# Reading the interface between a minibinder and CheD

The target is the probable chemoreceptor glutamine deamidase CheD, from Pseudomonadota.

Target sequence: MPRPAAPRDVYLQPGDLHFAGVGTRIRTLLGSCVSLVFWHPRHRLGGMCHYMLPTRGMSGSKLDGRYGDEAMLLLLEAISARGTRANEYHLRIFGGGNMFPNVGARVTRHVGQQNIDMAHQLIARHGLVSHGEHVGGTGHRHLIFDIWSGQLALKQSPLVADSGCPTGVQPA

Starting binder sequence: EIEFPRLSAAQARAELRRHRARFGDQIVDQIRERYRASGGDPEVVRRAFIDFFHLDVEDPAEFAEEFED

Structure prediction before any mutation:
């Protein structure tokens, strides 16, 4: 089984979505946003999104990956375009961190939790099965998805103040 | 390794206006809510802007004025 010599990195900005085969690694940084990750273990196809909000209530004429419900539809369209079915893929969920844990008791449900809840609703709505998740908590998630292997490398970084207060810079 | 483009307050305001014109107020309202809940901490605005847009702001205090009543 040949391994790609030099994979191409694709960096997702918020709202971006990418679907590819072997030779691609998809990378992103998640705070309160959520990535849905689909990987086909036999054909080595994969897709990943980076949605920012659960929904906008009503879709425009074009689907937009900034919204969870629309990002799911875009991924499902890509899956169908490859002649595959969604239930052939492993599906995993990442992100939805609370980026402001010390801000106000009057914020009843933070955006990260809203995005997590939407992911679970979408999975149920579309008859899908989750193969795992790493969601919630606080801090950033650096996510790298290698489509050839199906491996997901995850590094979670805590929330730290970057002010000029005590110079204890966290090592790289 | 991921770096965020750094915007002036004026550039950040323009970015917000473009976003609001196309997608409405949901994200701006989320940032304002957190800013108010923090007691007006401009760093909260900077962090929220990075979180939603992957864009940084050179002068968070100046940009935060956009979210005051």
């Amino acid at each position: 089984m040949p391994r790609p010599a030099a994979p191409r990195d694709v960096y997702l900005q918020p709202g971006d979505l990418h679907f590819a085969g072997v030779g691609t690694r998809i990378r992103t940084l998640l705070g309160s946003c959520v990535s849905l990750v689909f990987w086909h273990p036999r054909h080595r196809l994969g897709g990943m999104c980076h949605y920012m909000l659960p929904t906008r209530g009503m879709s425009g004429s074009k689907l937009d990956g900034r919204y969870g419900d629309e990002a799911m539809l875009l991924l499902l369209e890509a899956i169908s375009a490859r002649g595959t079915r969604a239930n052939e893929y492993h599906l995993r969920i990442f992100g939805g961190g609370n980026m402001f844990p010390n801000v106000g008791a009057r914020v009843t449900r933070h955006v990260g939790q809203q995005n997590i809840d939407m992911a679970h609703q979408l999975i149920a709505r579309h008859g899908l099965v989750s193969h795992g998740e790493h969601v919630g908590g606080t801090g950033h998630r650096h996510l790298i998805f290698d489509i050839w292997s199906g491996q997901l490398a995850l590094k979670q970084s805590p929330l730290v103040a970057d002010s000029g207060c005590p110079t204890g810079v966290q090592p790289a | 390794e991921i770096e965020f483009p750094r915007l002036s307050a004026a550039q950040a305001r323009a970015e917000l206006r473009r976003h609001r014109a196309r997608f409405g107020d949901q994200i701006v309202d989320q940032i304002r809510e957190r800013y108010r809940a923090s007691g007006g901490d401009p760093e909260v605005v900077r962090r929220a802007f990075i979180d939603f847009f992957h864009l940084d702001v050179e002068d968070p205090a100046e940009f935060a004025e956009e979210f005051e009543d």

Every structure and every change in binding described here comes from computation, not measurement.

## Polar contacts on the helices and the following loop

What happens if we change binder glutamine 26 to glutamate, given that this helix 2 residue rests on target Leu53 and hydrogen-bonds to the backbone of Thr55? The substitution is predicted to destabilize the complex severely. No reliable binding arrangement emerges. Glutamate has a similar shape but cannot donate a hydrogen bond, which may be what that backbone requires.

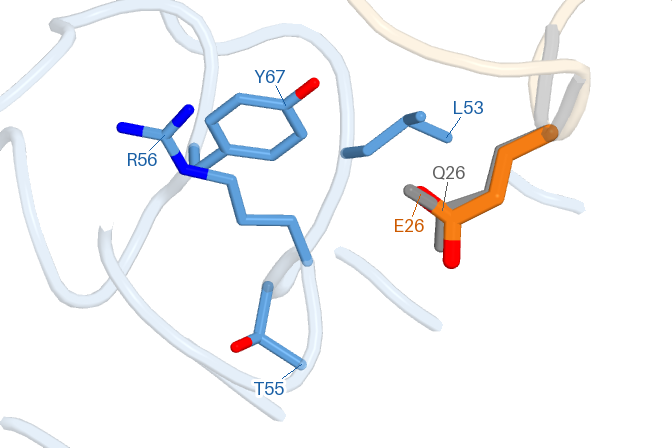
Glutamine 26 (gray) to glutamate (orange), overlaid on the earlier pose, with target Leu53, Thr55, Arg56 and Tyr67 in blue. Each close-up shows one of several predicted models, with close polar atoms joined by dashes; the discussion ignores those that don't recur across predictions.

In binder helix 3, Asp51 hydrogen-bonds to both the backbone and side chain of target Ser32. How does aspartate 51 to lysine fare? Predicted affinity is far lower, and the mutant cannot be placed with confidence. A long, positive hydrogen-bond donor probably cannot stand in for a short, negative acceptor.

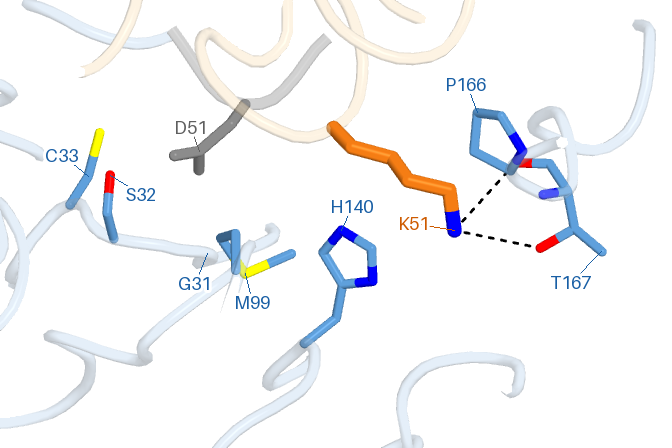
Aspartate 51 to lysine, with target Gly31, Ser32, Cys33 and Met99.

What about serine 38 to aspartate, where binder helix 2 meets target Val103? This is predicted to be damaging. The binder's position becomes uncertain, perhaps because a larger, charged group is costly beside a nonpolar valine.

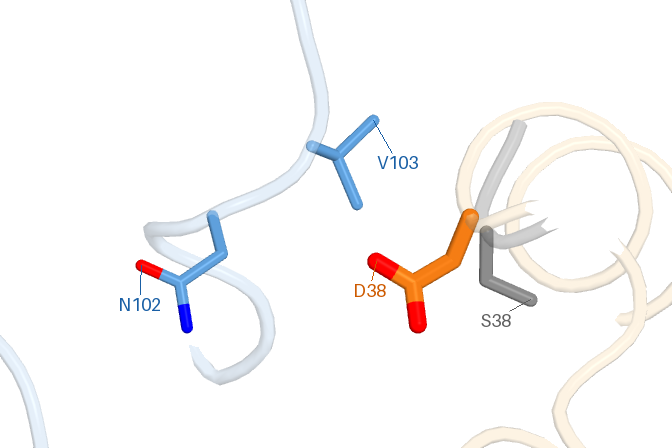
Serine 38 to aspartate, beside target Asn102 and Val103.

Binder His54, in the loop after helix 3, lies against target Pro14 and Leu29 and hydrogen-bonds to Gln13 and the Leu29 backbone. What follows from histidine 54 to glutamine? Predicted affinity is higher, and this mutant becomes the running best. Gln54 keeps those contacts except the bond to Gln13. Elsewhere, binder Ile2 now meets target Leu29, His140 and His142, while binder Ser38 eases off Val103. The benefit may come from that new packing.

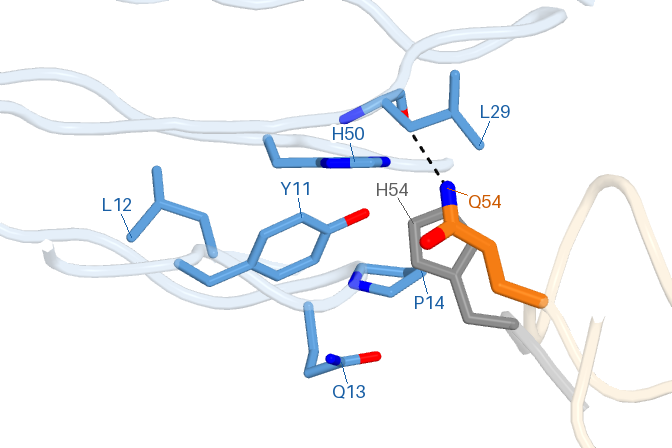
Histidine 54 to glutamine, with target Gln13, Pro14 and Leu29.

## Facing target Phe100, Val103 and Val111

On binder helix 2, Gln30 leans on target Val111. How does the complex respond to glutamine 30 to phenylalanine? The substitution is predicted to destabilize it. The ring still touches Val111, so the contacts alone do not explain the loss.

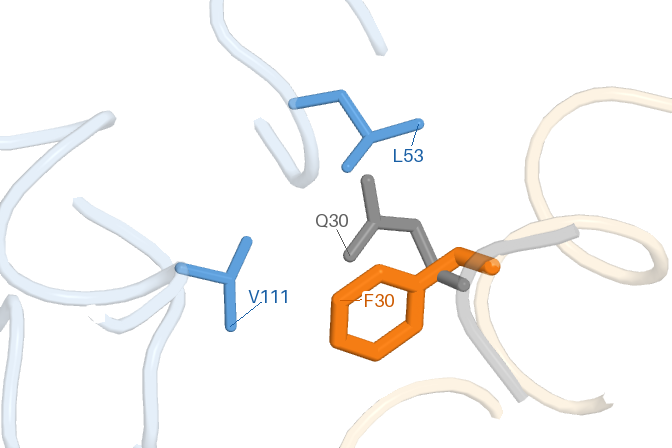
Glutamine 30 to phenylalanine, near target Leu53 and Val111.

With binder Ser38 now only grazing target Val103, what does serine 38 to tryptophan do? It is predicted to be highly damaging. Tryptophan reaches target Phe100 and Val103, but the binder shifts: its Ile2 leaves Leu29 and His140, and its Gln26 loses the bond to Thr55. Together with the aspartate result, this suggests that the position suits a small, neutral residue.

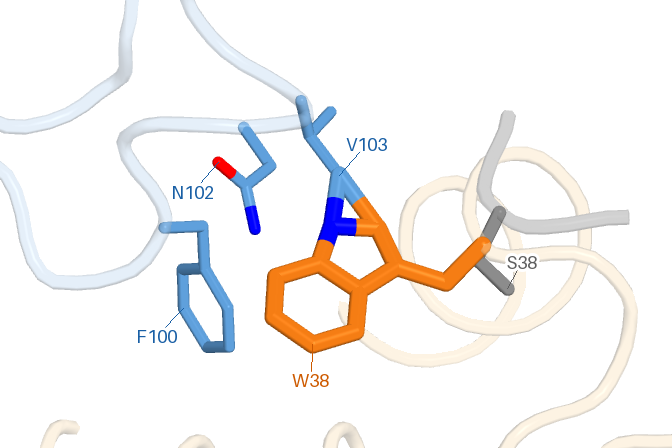
Serine 38 to tryptophan, with target Phe100, Asn102 and Val103.

Binder Phe52, on helix 3, sits against target Met52 and Val111. What would you expect from phenylalanine 52 to asparagine? Predicted affinity is much lower, with no dependable model of the bound state. A small amide probably cannot replace the ring's broad contact with these greasy side chains.

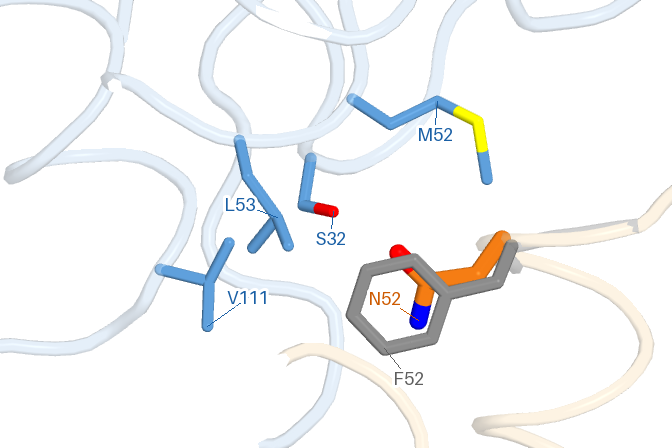
Phenylalanine 52 to asparagine, overlaid on the earlier pose, with target Met52, Leu53 and Val111.

And alanine 48 to threonine, one turn back along that helix, where the binder touches target Phe100? This is predicted to stabilize the complex, and it joins Gln54 in the running best. Thr48 has the same partner; its extra bulk may simply fit the ring more snugly.

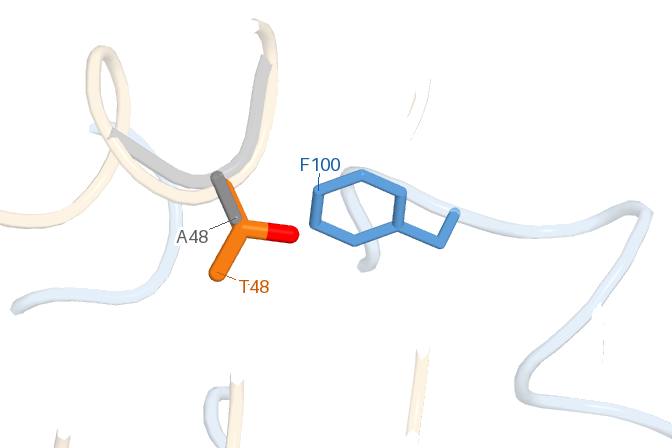
Alanine 48 to threonine, beside target Phe100.

With Thr48 in place and binder Gln30 still on target Val111, how does glutamine 30 to phenylalanine fare? Predicted affinity is again lower. The ring touches both Leu53 and Val111, and binder Phe4, Gln26 and Ile27 gain contacts with target His140, Arg56 and Met52, respectively. However, binder Phe23, Val44 and Phe52 lose their packing against Tyr67, Phe100 and Val111, and those losses may outweigh the gains.

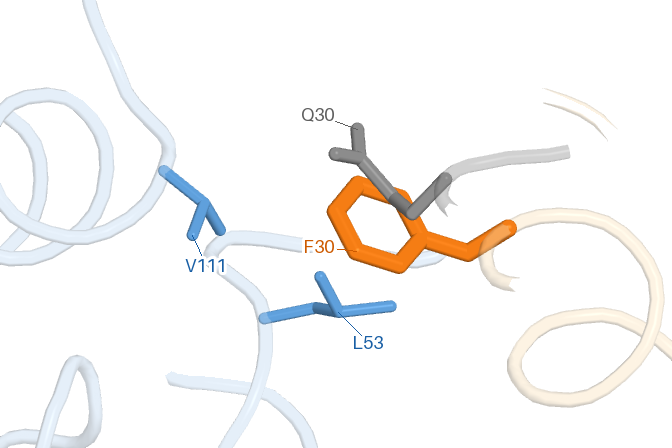
Glutamine 30 to phenylalanine in the Thr48 binder, with target Leu53 and Val111.

Ala37, on binder helix 2, hardly reaches target Val103. What comes of alanine 37 to tyrosine? The substitution is predicted to destabilize the complex greatly. Tyrosine only brushes target Gly104, Ala105 and Arg106, while the binder moves and its Val44 leaves Phe100. The large ring seems to disturb the fit without finding a firm seat.

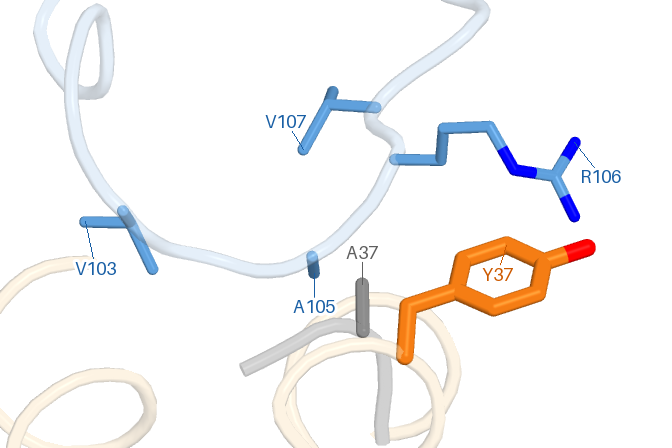
Alanine 37 to tyrosine, with target Val103, Ala105, Arg106 and Val107.

## Helix 1 and the target loop around Arg66

Binder Phe23 lies across target Asp64, Arg66 and Tyr67, and its backbone hydrogen-bonds to Tyr67. Where does phenylalanine 23 to glutamine take us? Predicted affinity is far lower. Gln23 retains only Arg66, and binder Phe52 loses target Val111. The flat ring probably covers this loop in a way that a narrow side chain cannot.

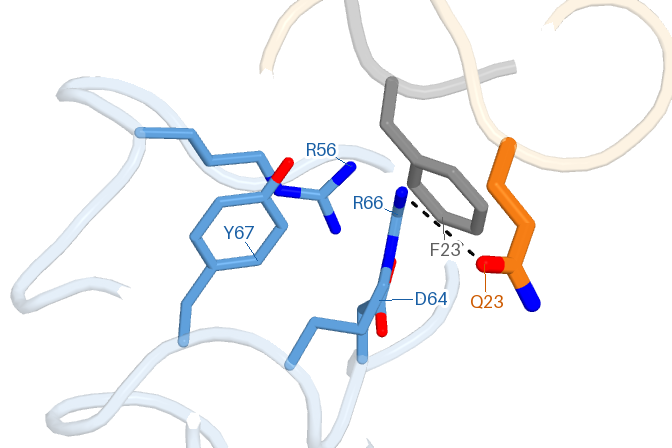
Phenylalanine 23 to glutamine, with target Asp64, Arg66 and Tyr67.

## Helices 2 and 3, from target Val111 to Met99

What if we change binder glutamine 30 to tyrosine, at its contact with target Val111? This is predicted to be damaging. Tyr30 stays on Val111, and binder His19, Gln26 and Ile27 pick up target Arg66, Arg56 and Met52, respectively, but binder Phe23 stops packing against Tyr67. With or without a hydroxyl, a ring may fit less well here than flexible glutamine.

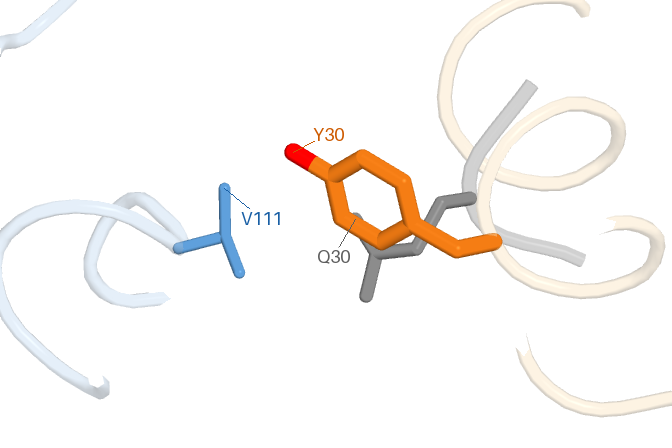
Glutamine 30 to tyrosine, beside target Val111.

In the running best, Arg34 on helix 2 only skims target Phe100, Val103, His110 and Val111. What is the effect of arginine 34 to leucine? It is predicted to be advantageous and is carried forward with Thr48 and Gln54. Leu34 settles against Phe100, which probably prefers a compact hydrocarbon neighbour to a long, charged one.

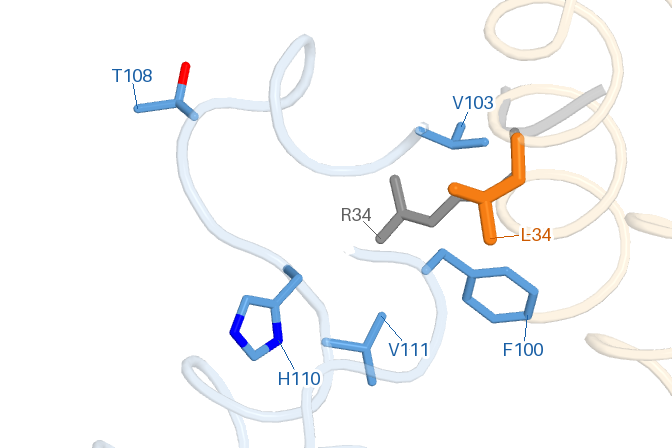
Arginine 34 to leucine, with target Phe100, Val103, His110 and Val111.

Binder Gln30 still contacts target Val111, now with Leu34 a turn away. What does glutamine 30 to phenylalanine do in this setting? Predicted affinity is much lower than for the running best. Phe30 keeps the Val111 contact, while binder Ile2 loses target His140. That hardly explains so large a drop, although the direction matches the other rings tried here.

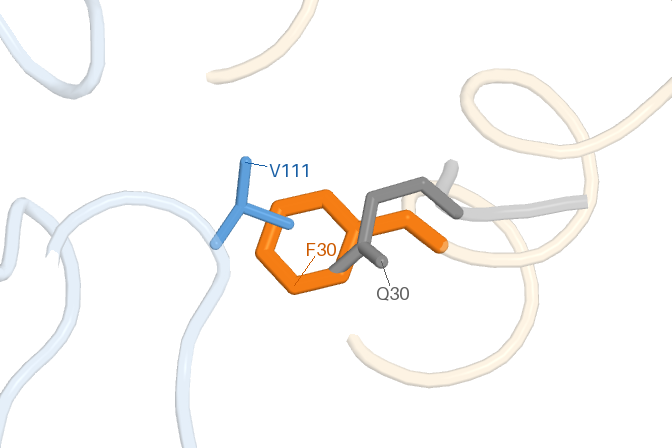
Glutamine 30 to phenylalanine in the Leu34 binder, beside target Val111.

On binder helix 3, Arg47 rests on target Phe100 and hydrogen-bonds to the Met99 backbone. How does arginine 47 to leucine compare? It is predicted to be severely damaging. Leucine keeps the Phe100 contact but loses the hydrogen bond; meanwhile, binder Ile27 gains target Met52 and binder Ile2 loses His140. Unlike Arg34, this arginine makes a specific polar contact, which probably explains why the same swap has the opposite effect.

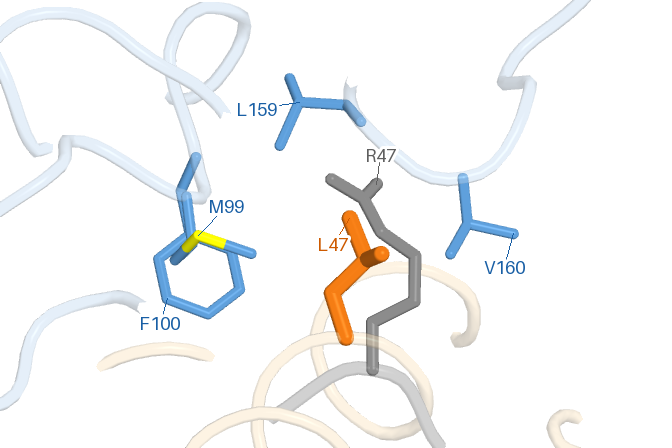
Arginine 47 to leucine, with target Met99, Phe100, Leu159 and Val160.

## The interface as a whole

The best design combines histidine 54 to glutamine, alanine 48 to threonine and arginine 34 to leucine. Its predicted affinity is far higher than that of the starting binder, and its interface is modelled with confidence.

Final binder sequence: EIEFPRLSAAQARAELRRHRARFGDQIVDQIRELYRASGGDPEVVRRTFIDFFQLDVEDPAEFAEEFED

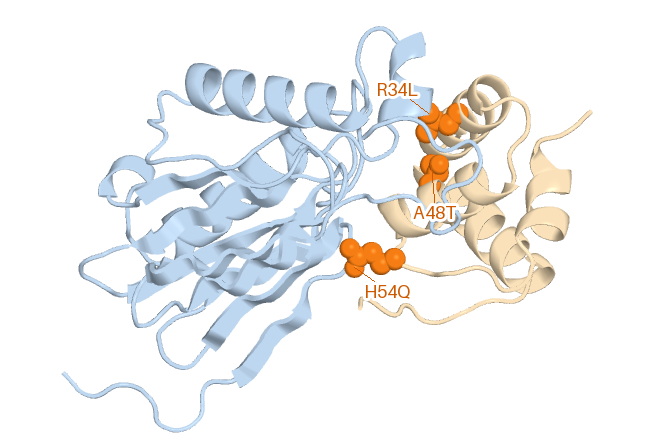
The final complex, with the target pale blue, the binder pale orange and the substituted side chains as orange spheres.

So what does CheD want from a binder? The predictions favor keeping side chains that hydrogen-bond to the target's backbone: binder Gln26 to Thr55, Arg47 to Met99, Asp51 to Ser32 and Gln54 to Leu29. They also favor aromatic rings at binder position 23, against target Asp64, Arg66 and Tyr67, and at position 52, against target Met52, Leu53 and Val111. Around target Phe100, they prefer the moderate bulk of binder Leu34 and Thr48, alongside Val44. Binder Ile2 and Phe4 add nonpolar packing on target Leu29.

The predictions disfavor glutamate at binder position 26, lysine at 51, leucine at 47 and amides in place of the rings at 23 and 52. They also argue against aspartate at 38 and against the large aromatics tried at 30, 37 and 38, where added bulk often comes with lost contacts elsewhere.